A binder for a charged patch of protein surface must compete with water, which already satisfies the polar groups there. The site considered here, on a cupin domain-containing protein from Pseudomonadota, posed that problem across strands and loops that mixed acidic, basic and nonpolar side chains. All structures and outcomes described here were computed, and remain unverified by experiment.

Target sequence: MTLDVLDTGRAENETEEMRAKREATIAASPPATFFKLRAQLLKQGRTTDLVSRTDNMRVHIKVYASGGENGLHNHTDEDHFHLVLEGSARFYGPRGEEIDCGKYEAIMLPAGSFYRFNATSEEPLVLLRVGCKAAPTSEHNRQNIYGDPLPTEAPGNGQVEVIPRPGEYWGAAQ

Starting binder, a 71-residue minibinder: MREYFVMLMNRLAERRGLTAEEAFKAVTEEQFLEYVAENFFEPDDGEKPEELKKLAEVFRQFSPELFEEYL

A model of the two together, with the target as the first chain:
């Protein structure tokens, strides 16, 4: 007998036992979540917005208008994927690398890689950042190029007051 | 700092299907600050006590009718 799966995945001749199994399977499944990519543009500063997550993956939209960027650092427990959605950025590596990323260009930063970046465009930089768990979480998950733990964020480093551009957004309609 | 506070409240409101005024009335200061820290700081930022303190001060002084000024 061929299973005819049209729009629901249900067998054509579903028995009562099959239905009970289906209902239990679906009830145990996690729901999908829908989200839109939309970001408030900025006159000054930077923002990070967690738009979706699972236990293993975090999806952020980030906006950079101005202000400091982090120095060379790694993330020992996550791969970080960056996609430029608006504007441009330059990424720097520990071997003198300089990589320009413009709109719809991307960089993969495997767990343990060292990097920093800054916005390079006149318009605000908008990034999709996806973090994927690559190792057990540890309290020393950020290190400098000497392998020493970094504080999560030093005072003043990249902490410029956020000033939004009122009414100016990138992305999906509200 | 008020502009930033309004931006954050608008995002909270959007995620809950509320207006900013409705969201502001629906949450306590503590709930708002926890939401900001969980959703709007870098995962690796750790604590930002100075930023949270400033936002708390704005929350206490803000009134619902002021949201119209930032539309």
């Amino acid at each position: 007998m061929t299973l005819d799966v049209l729009d629901t995945g249900r067998a054509e001749n579903e028995t009562e036992e099959m239905r009970a199994k289906r209902e239990a399977t679906i009830a145990a499944s996690p729901p999908a979540t829908f989200f839109k990519l939309r970001a408030q543009l900025l006159k000054q500063g930077r923002t990070t917005d967690l738009v979706s997550r699972t236990d293993n993956m975090r999806v952020h939209i980030k906006v950079y208008a101005s202000g400091g960027e982090n120095g060379l650092h790694n993330h020992t427990d996550e791969d970080h994927f960056h996609l430029v959605l608006e504007g441009s950025a330059r990424f720097y590596g520990p071997r003198g690398e300089e990589i320009d990323c413009g709109k719809y260009e991307a960089i993969m930063l495997p767990a343990g890689s060292f990097y920093r970046f800054n916005a390079t465009s006149e318009e605000p930089l908008v990034l999709l950042r996806v973090g994927c768990k690559a190792a057990p979480t540890s309290e020393h998950n950020r290190q400098n190029i000497y392998g020493d733990p970094l504080p999560t964020e030093a005072p003043g480093n990249g902490q410029v007051e956020v000033i939004p551009r009122p009414g100016e957004y990138w992305g999906a309609a509200q | 700092m008020r502009e930033y506070f309004v931006m954050l409240m608008n995002r909270l409101a959007e995620r809950r299907g509320l207006t900013a005024e409705e969201a502001f009335k629906a949450v306590t200061e503590e709930q708002f600050l926890e939401y900001v820290a969980e959703n709007f700081f870098e995962p690796d930022d750790g604590e930002k006590p100075e930023e949270l303190k400033k936002l708390a001060e704005v929350f206490r002084q803000f009134s619902p009718e002021l949201f119209e000024e930032y539309l």

In the starting model, the binder's first helix laid Met7 against target Gln40, Thr47 and Pro164, and directed Arg11 and Arg15 toward target Asp49. Binder Asn39, in the third helix, made a backbone hydrogen bond with target Leu50, and the following loop brought Glu42 to target Lys62 and Arg129. Each mutant was made from the running best, initially this design, and compared with it. Mutations always refer to the binder.

Arg11 to Lys, in the first helix, seemed to leave predicted affinity intact. Lysine kept the positive charge and the salt bridge to target Asp49, although binder Arg15 lost its own bridge to that residue. Either base apparently served here, and the starting design stayed in place.

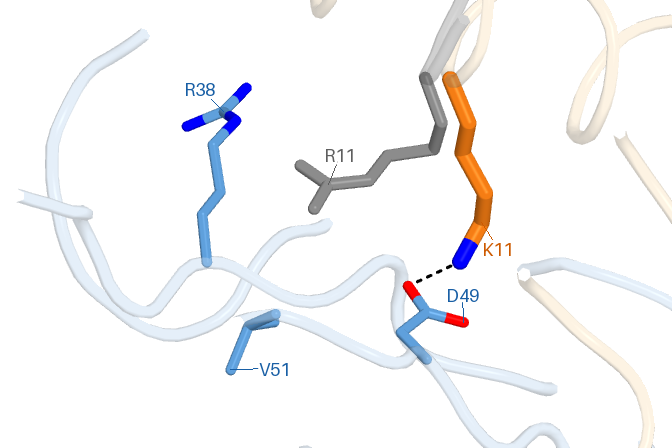
Arg11 to Lys near target Arg38, Asp49 and Val51, with the old side chain gray, the new one orange and target residues blue. The close-ups each come from a single predicted structure, whose polar contacts are dashed; the text goes by what most predictions agree on, which may be fewer bonds.

Arg15 to Met, a turn further along, was probably a neutral change for predicted binding. Arginine had formed a salt bridge with target Asp49 and a hydrogen bond to the Leu50 backbone, whereas methionine made no lasting contact. Those bonds may have repaid little more than the cost of displacing water. The mutation was not kept.

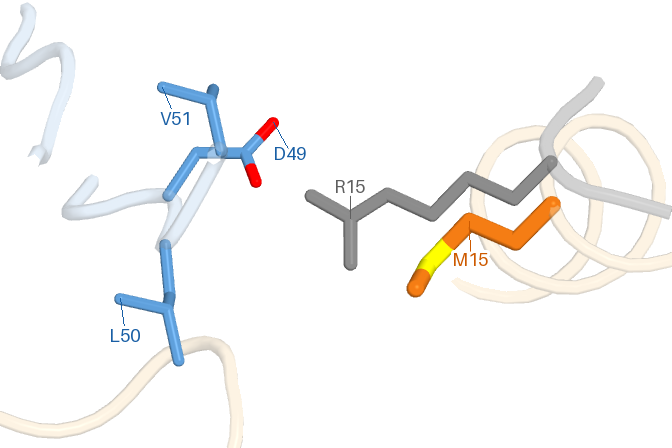
Arg15 to Met beside target Asp49, Leu50 and Val51.

Introduced into the binder's loop, Gly46 to Pro left computed affinity about the same. Proline rested against target Thr152, which glycine had only grazed, and binder Glu47 reached target Gln159. Meanwhile, binder Met7, Glu42 and Pro43 each gave up an interaction. Gains and losses plausibly cancelled, and glycine stayed.

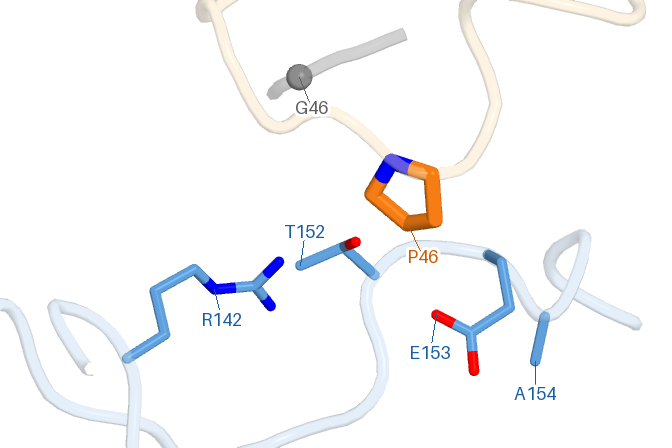
Gly46 to Pro, with the old binder overlaid on the new pose, near target Arg142, Thr152, Glu153 and Ala154.

The mutant combining Arg11 to Tyr with Glu42 to Leu, set against the running best, was predicted to bind far more weakly. It could not be placed reliably on the target and was discarded. The pair removed the charges that had engaged target Asp49, Lys62 and Arg129, a likely cause, though the blame could not be divided between the mutations.

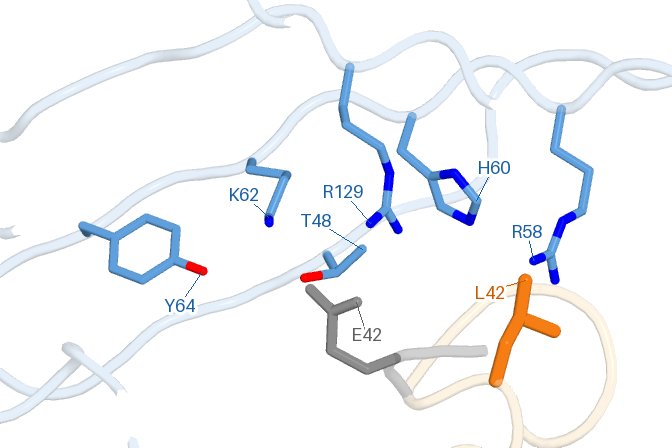
Glu42 to Leu among target Thr48, Arg58, His60, Lys62, Tyr64 and Arg129.

On this prediction, Phe40 to His, in the binder's loop, would make binding stronger. Both rings lay against target Asp49, but histidine also formed a hydrogen bond to the Thr48 backbone, which a phenyl ring cannot do. A polar ring presumably suited this polar surface better, even though binder Met7 lost touch with target Pro164. This mutant became the running best.

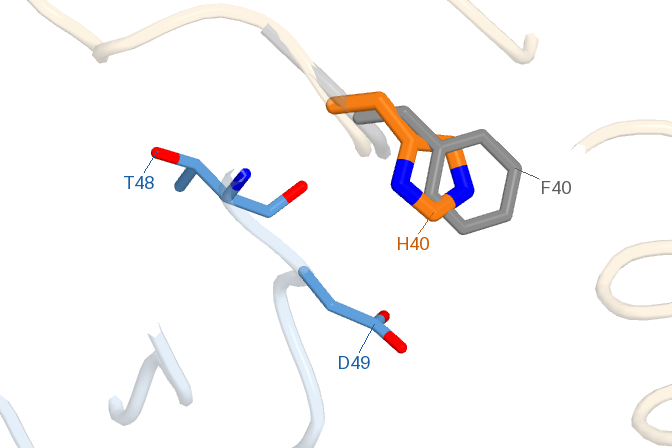
Phe40 to His beside target Thr48 and Asp49.

Glu14 to Arg in the first helix, together with Lys48 to Tyr in the fourth, seemed to diminish predicted affinity. Tyrosine gained a hydrogen bond to the backbone of target Ala154, where lysine had made no regular contact. Arg14 touched target Gln174 and Arg38, but placed like charges close together. Repulsion may have outweighed the gains, although the pairing left this uncertain. Neither mutation was kept.

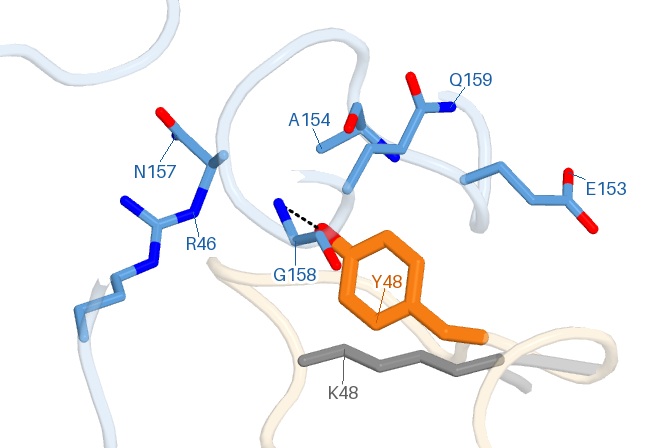
Lys48 to Tyr near target Arg46, Glu153, Ala154, Asn157, Gly158 and Gln159.

Met7 to Gln with Arg15 to Leu, both in the first helix, probably made a far worse binder in the model. No dependable arrangement of the complex emerged, and the pair was dropped. Because Arg15 had been replaceable by methionine, suspicion fell on the polar amide substituted for Met7 against target Gln40 and Thr47. Leucine, however, was not tested alone.

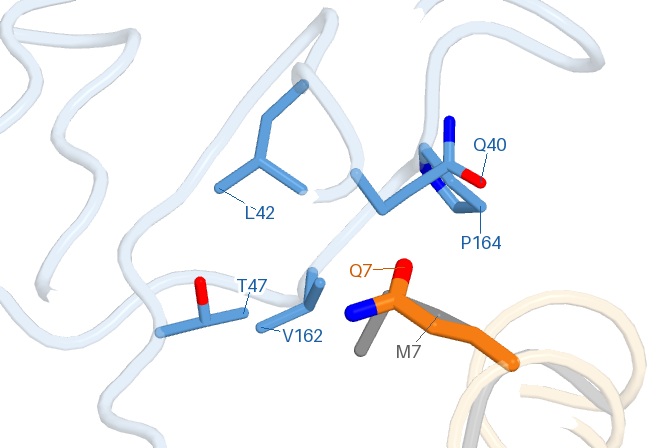
Met7 to Gln, overlaid on the earlier design's pose, among target Gln40, Leu42, Thr47, Val162 and Pro164.

Introduced together, Glu38 to Gly in the third helix and Glu47 to His in the fourth severely compromised computed affinity. Neither glutamate had done more than brush the target, but their neighbors shifted: binder Asn39 traded its backbone bond with target Leu50 for one with His60, and binder His40 lost its bond to Thr48 and its contact with Asp49. Glycine, which tends to destabilize helices, may have loosened this segment, though its effect was not isolated. The running best stood.

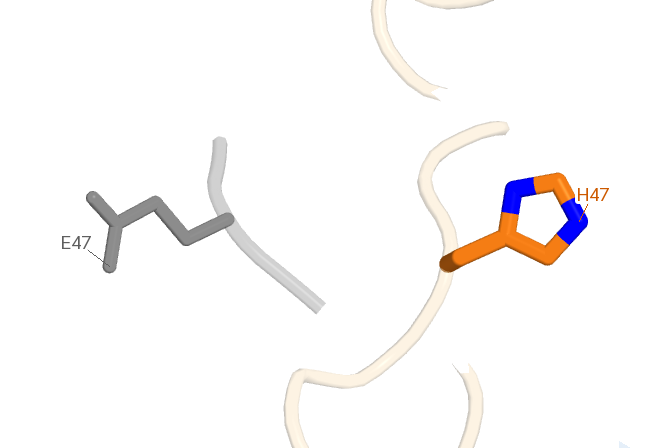
Glu47 to His, with the old binder overlaid on the new pose and no target residue near enough to draw.

The Asp44 to Asn mutant and the running best were predicted to bind about equally. This loop residue exchanged a hydrogen bond to target His75 for one to Asn141 while staying against Arg142. The similarly sized amide appeared to be a fair substitute, but aspartate was retained.

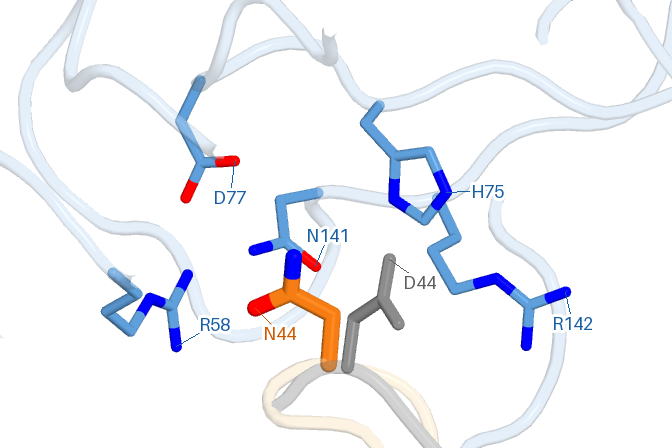
Asp44 to Asn among target Arg58, His75, Asp77, Asn141 and Arg142.

According to the model, Glu14 to Ser would make binding weaker. Glutamate had only skirted target Arg38 and serine made no persistent contact, so direct contacts explained little. A longer-range attraction to Arg38, or glutamate's greater helix propensity, might have mattered; the former would also fit the earlier arginine result. Glu14 stayed.

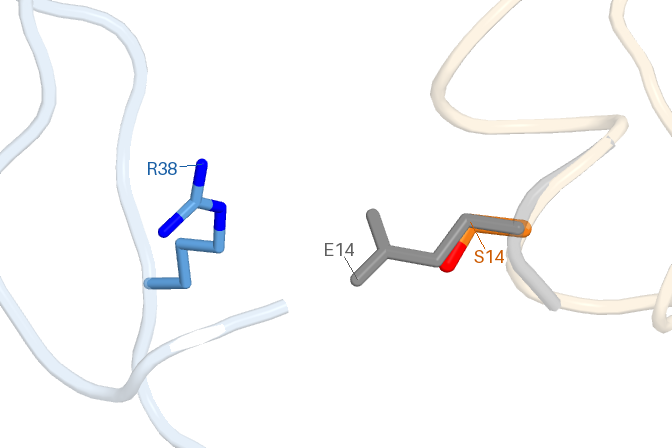
Glu14 to Ser near target Arg38.

Glu3 to Pro, early in the first helix, combined with Glu47 to Ser, seemed to enhance predicted affinity. Proline lay against target Pro164 as glutamate had, while serine shifted the light contacts of position 47 from target Thr152 and Glu153 toward Ala154, Pro155, Gly156 and Gln159. Binder Met7 gained Leu42 and regained Pro164 on the target. Better seating of the helix was a plausible reason, but neither mutation could be credited alone. Both entered the running best.

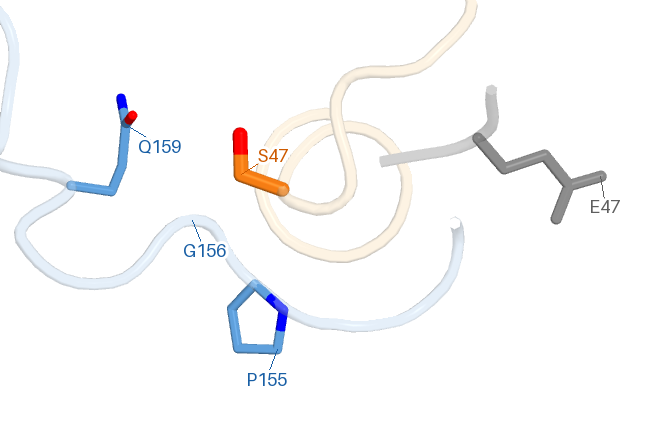
Glu47 to Ser, with the old binder overlaid on the new pose, near target Pro155, Gly156 and Gln159.

Asn39 to Tyr, in the third helix, probably gave a better binder by this calculation. The backbone hydrogen bond with target Leu50 persisted, and the new side chain also leaned on that leucine. The aromatic ring likely added nonpolar contact that a small amide could not supply. Tyr39 was carried forward.

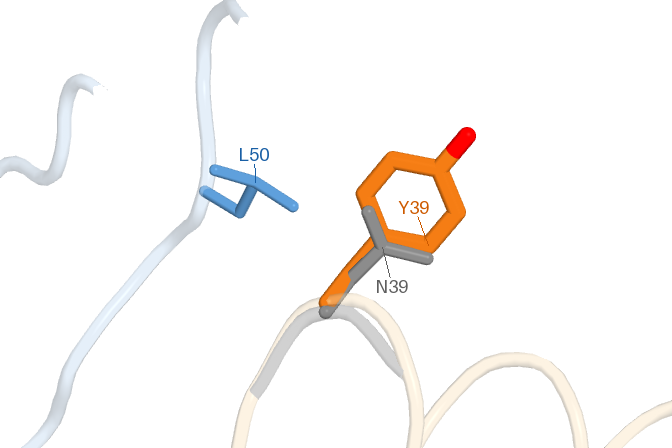
Asn39 to Tyr beside target Leu50.

Introduced next door, Glu38 to Val sharply lowered the expected affinity. In the current running best, Glu38 lay along target Arg53 and formed a salt bridge with it; with valine, the model found no trustworthy binding position. Valine lacks the charge and, being β-branched, is less suited to a helix, so both effects may have contributed. It was rejected.

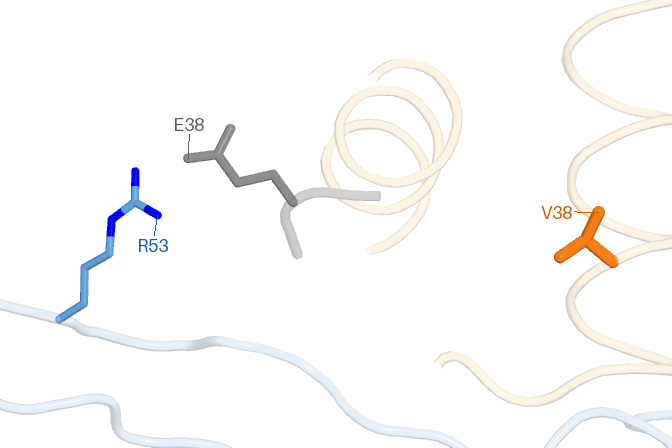
Glu38 to Val, overlaid on the earlier design's pose, beside target Arg53.

Compared with the running best, the mutant carrying Glu38 to Gln and Tyr70 to Ala was predicted to bind more weakly. Glutamine lost the bridge to target Arg53 and only grazed Leu50. Alanine, in the fifth helix, gave up a faint contact with target Pro166, and binder Met7 left Pro164. The result again suggested a need for charge at position 38, although removing Tyr70 may have shared the blame. Neither was adopted.

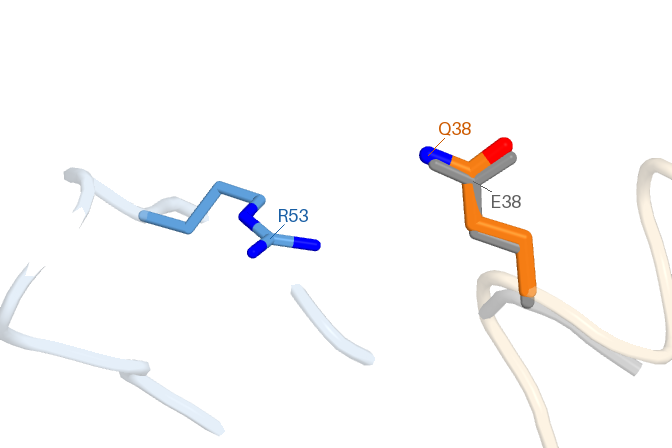
Glu38 to Gln beside target Arg53.

On this prediction, Met7 to His would make binding much weaker. Methionine had nestled among target Gln40, Leu42, Thr47 and Pro164, whereas histidine reached only Gln40. Taken with the glutamine mutant, this suggested that the largely nonpolar patch called for a flexible, hydrophobic side chain. Met7 remained.

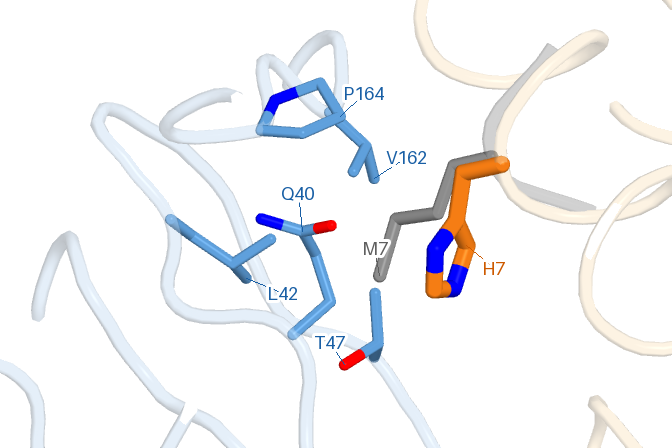
Met7 to His among target Gln40, Leu42, Thr47, Val162 and Pro164.

Glu42 to His, in the loop, seemed to reduce modelled affinity. Histidine lay against target Arg129 and hydrogen-bonded to it, but the salt bridges to Lys62 and Arg129 were gone. A mostly neutral ring was presumably a poorer partner for these bases than a carboxylate, and it was not kept.

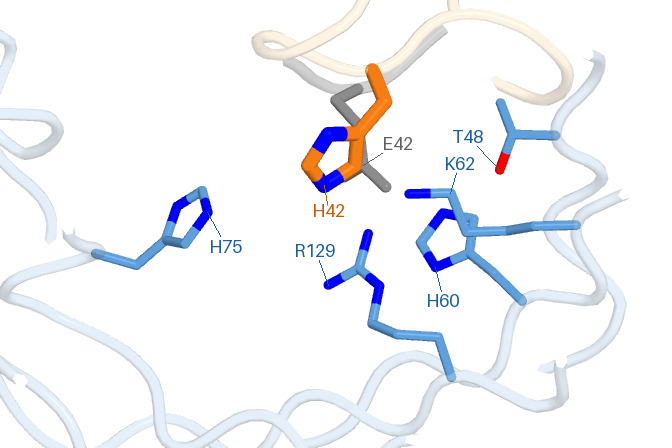
Glu42 to His among target Thr48, His60, Lys62, His75 and Arg129.

Glu42 to Gly was probably a change for the worse in predicted binding. The same salt bridges disappeared. Binder Pro43 moved against target His80 and Arg129, and binder Asp44 left Arg142 to pair with Lys62, but this rearrangement apparently did not compensate. Glutamate stayed, consistent with the histidine and leucine mutants.

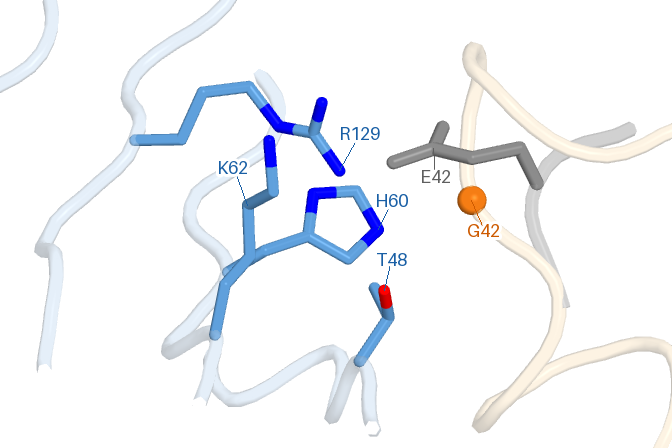
Glu42 to Gly among target Thr48, His60, Lys62 and Arg129.

Introduced into the same loop, His40 to Thr compromised computed affinity. Threonine scarcely reached target Thr48, losing both the hydrogen bond to its backbone and the contact with Asp49. New bonds from binder Arg11 and Glu14 did not make up the difference. Together with the phenylalanine result, this implied that position 40 benefited from both reach and hydrogen bonding, and histidine was retained.

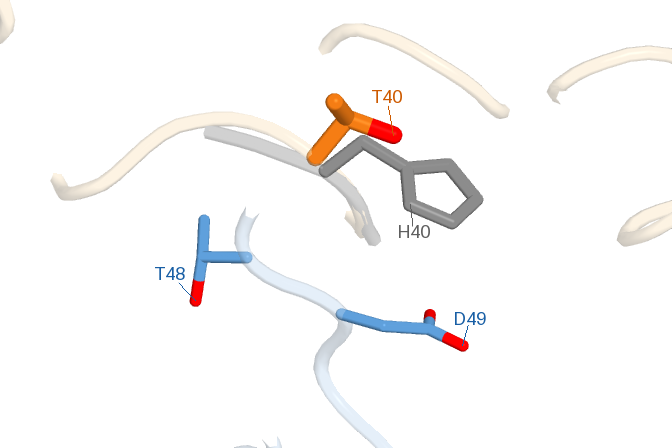
His40 to Thr beside target Thr48 and Asp49.

The best design overall therefore combined Glu3 to Pro, Asn39 to Tyr, Phe40 to His and Glu47 to Ser. It was predicted to bind far better than the starting design, with a confidently modelled interface.

Its sequence: MRPYFVMLMNRLAERRGLTAEEAFKAVTEEQFLEYVAEYHFEPDDGSKPEELKKLAEVFRQFSPELFEEYL

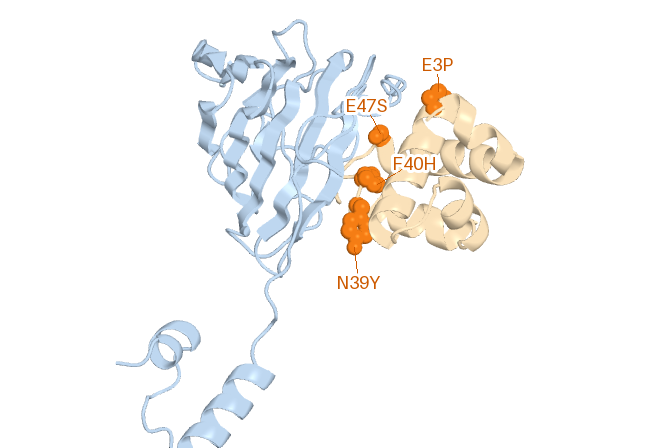
The whole final complex, with the target pale blue, the binder pale orange and side chains that differ from the start as orange spheres.

For this target, the predictions favored a flexible hydrophobic side chain at binder position 7, against target Leu42, Thr47 and Pro164, and acids at 38 and 42, facing target Arg53 and the Lys62–Arg129 pair. Between those acids, they favored tyrosine at 39, resting on target Leu50 beside a backbone hydrogen bond, and histidine at 40, bonding to the Thr48 backbone. Pro3 and Ser47 were favored as a pair. Either arginine or lysine served at 11 opposite target Asp49, while 15, 44 and 46 tolerated the single substitutions tried. The changes to avoid were polar residues at 7, loss of the acid at 14, 38 or 42, and a short side chain at 40.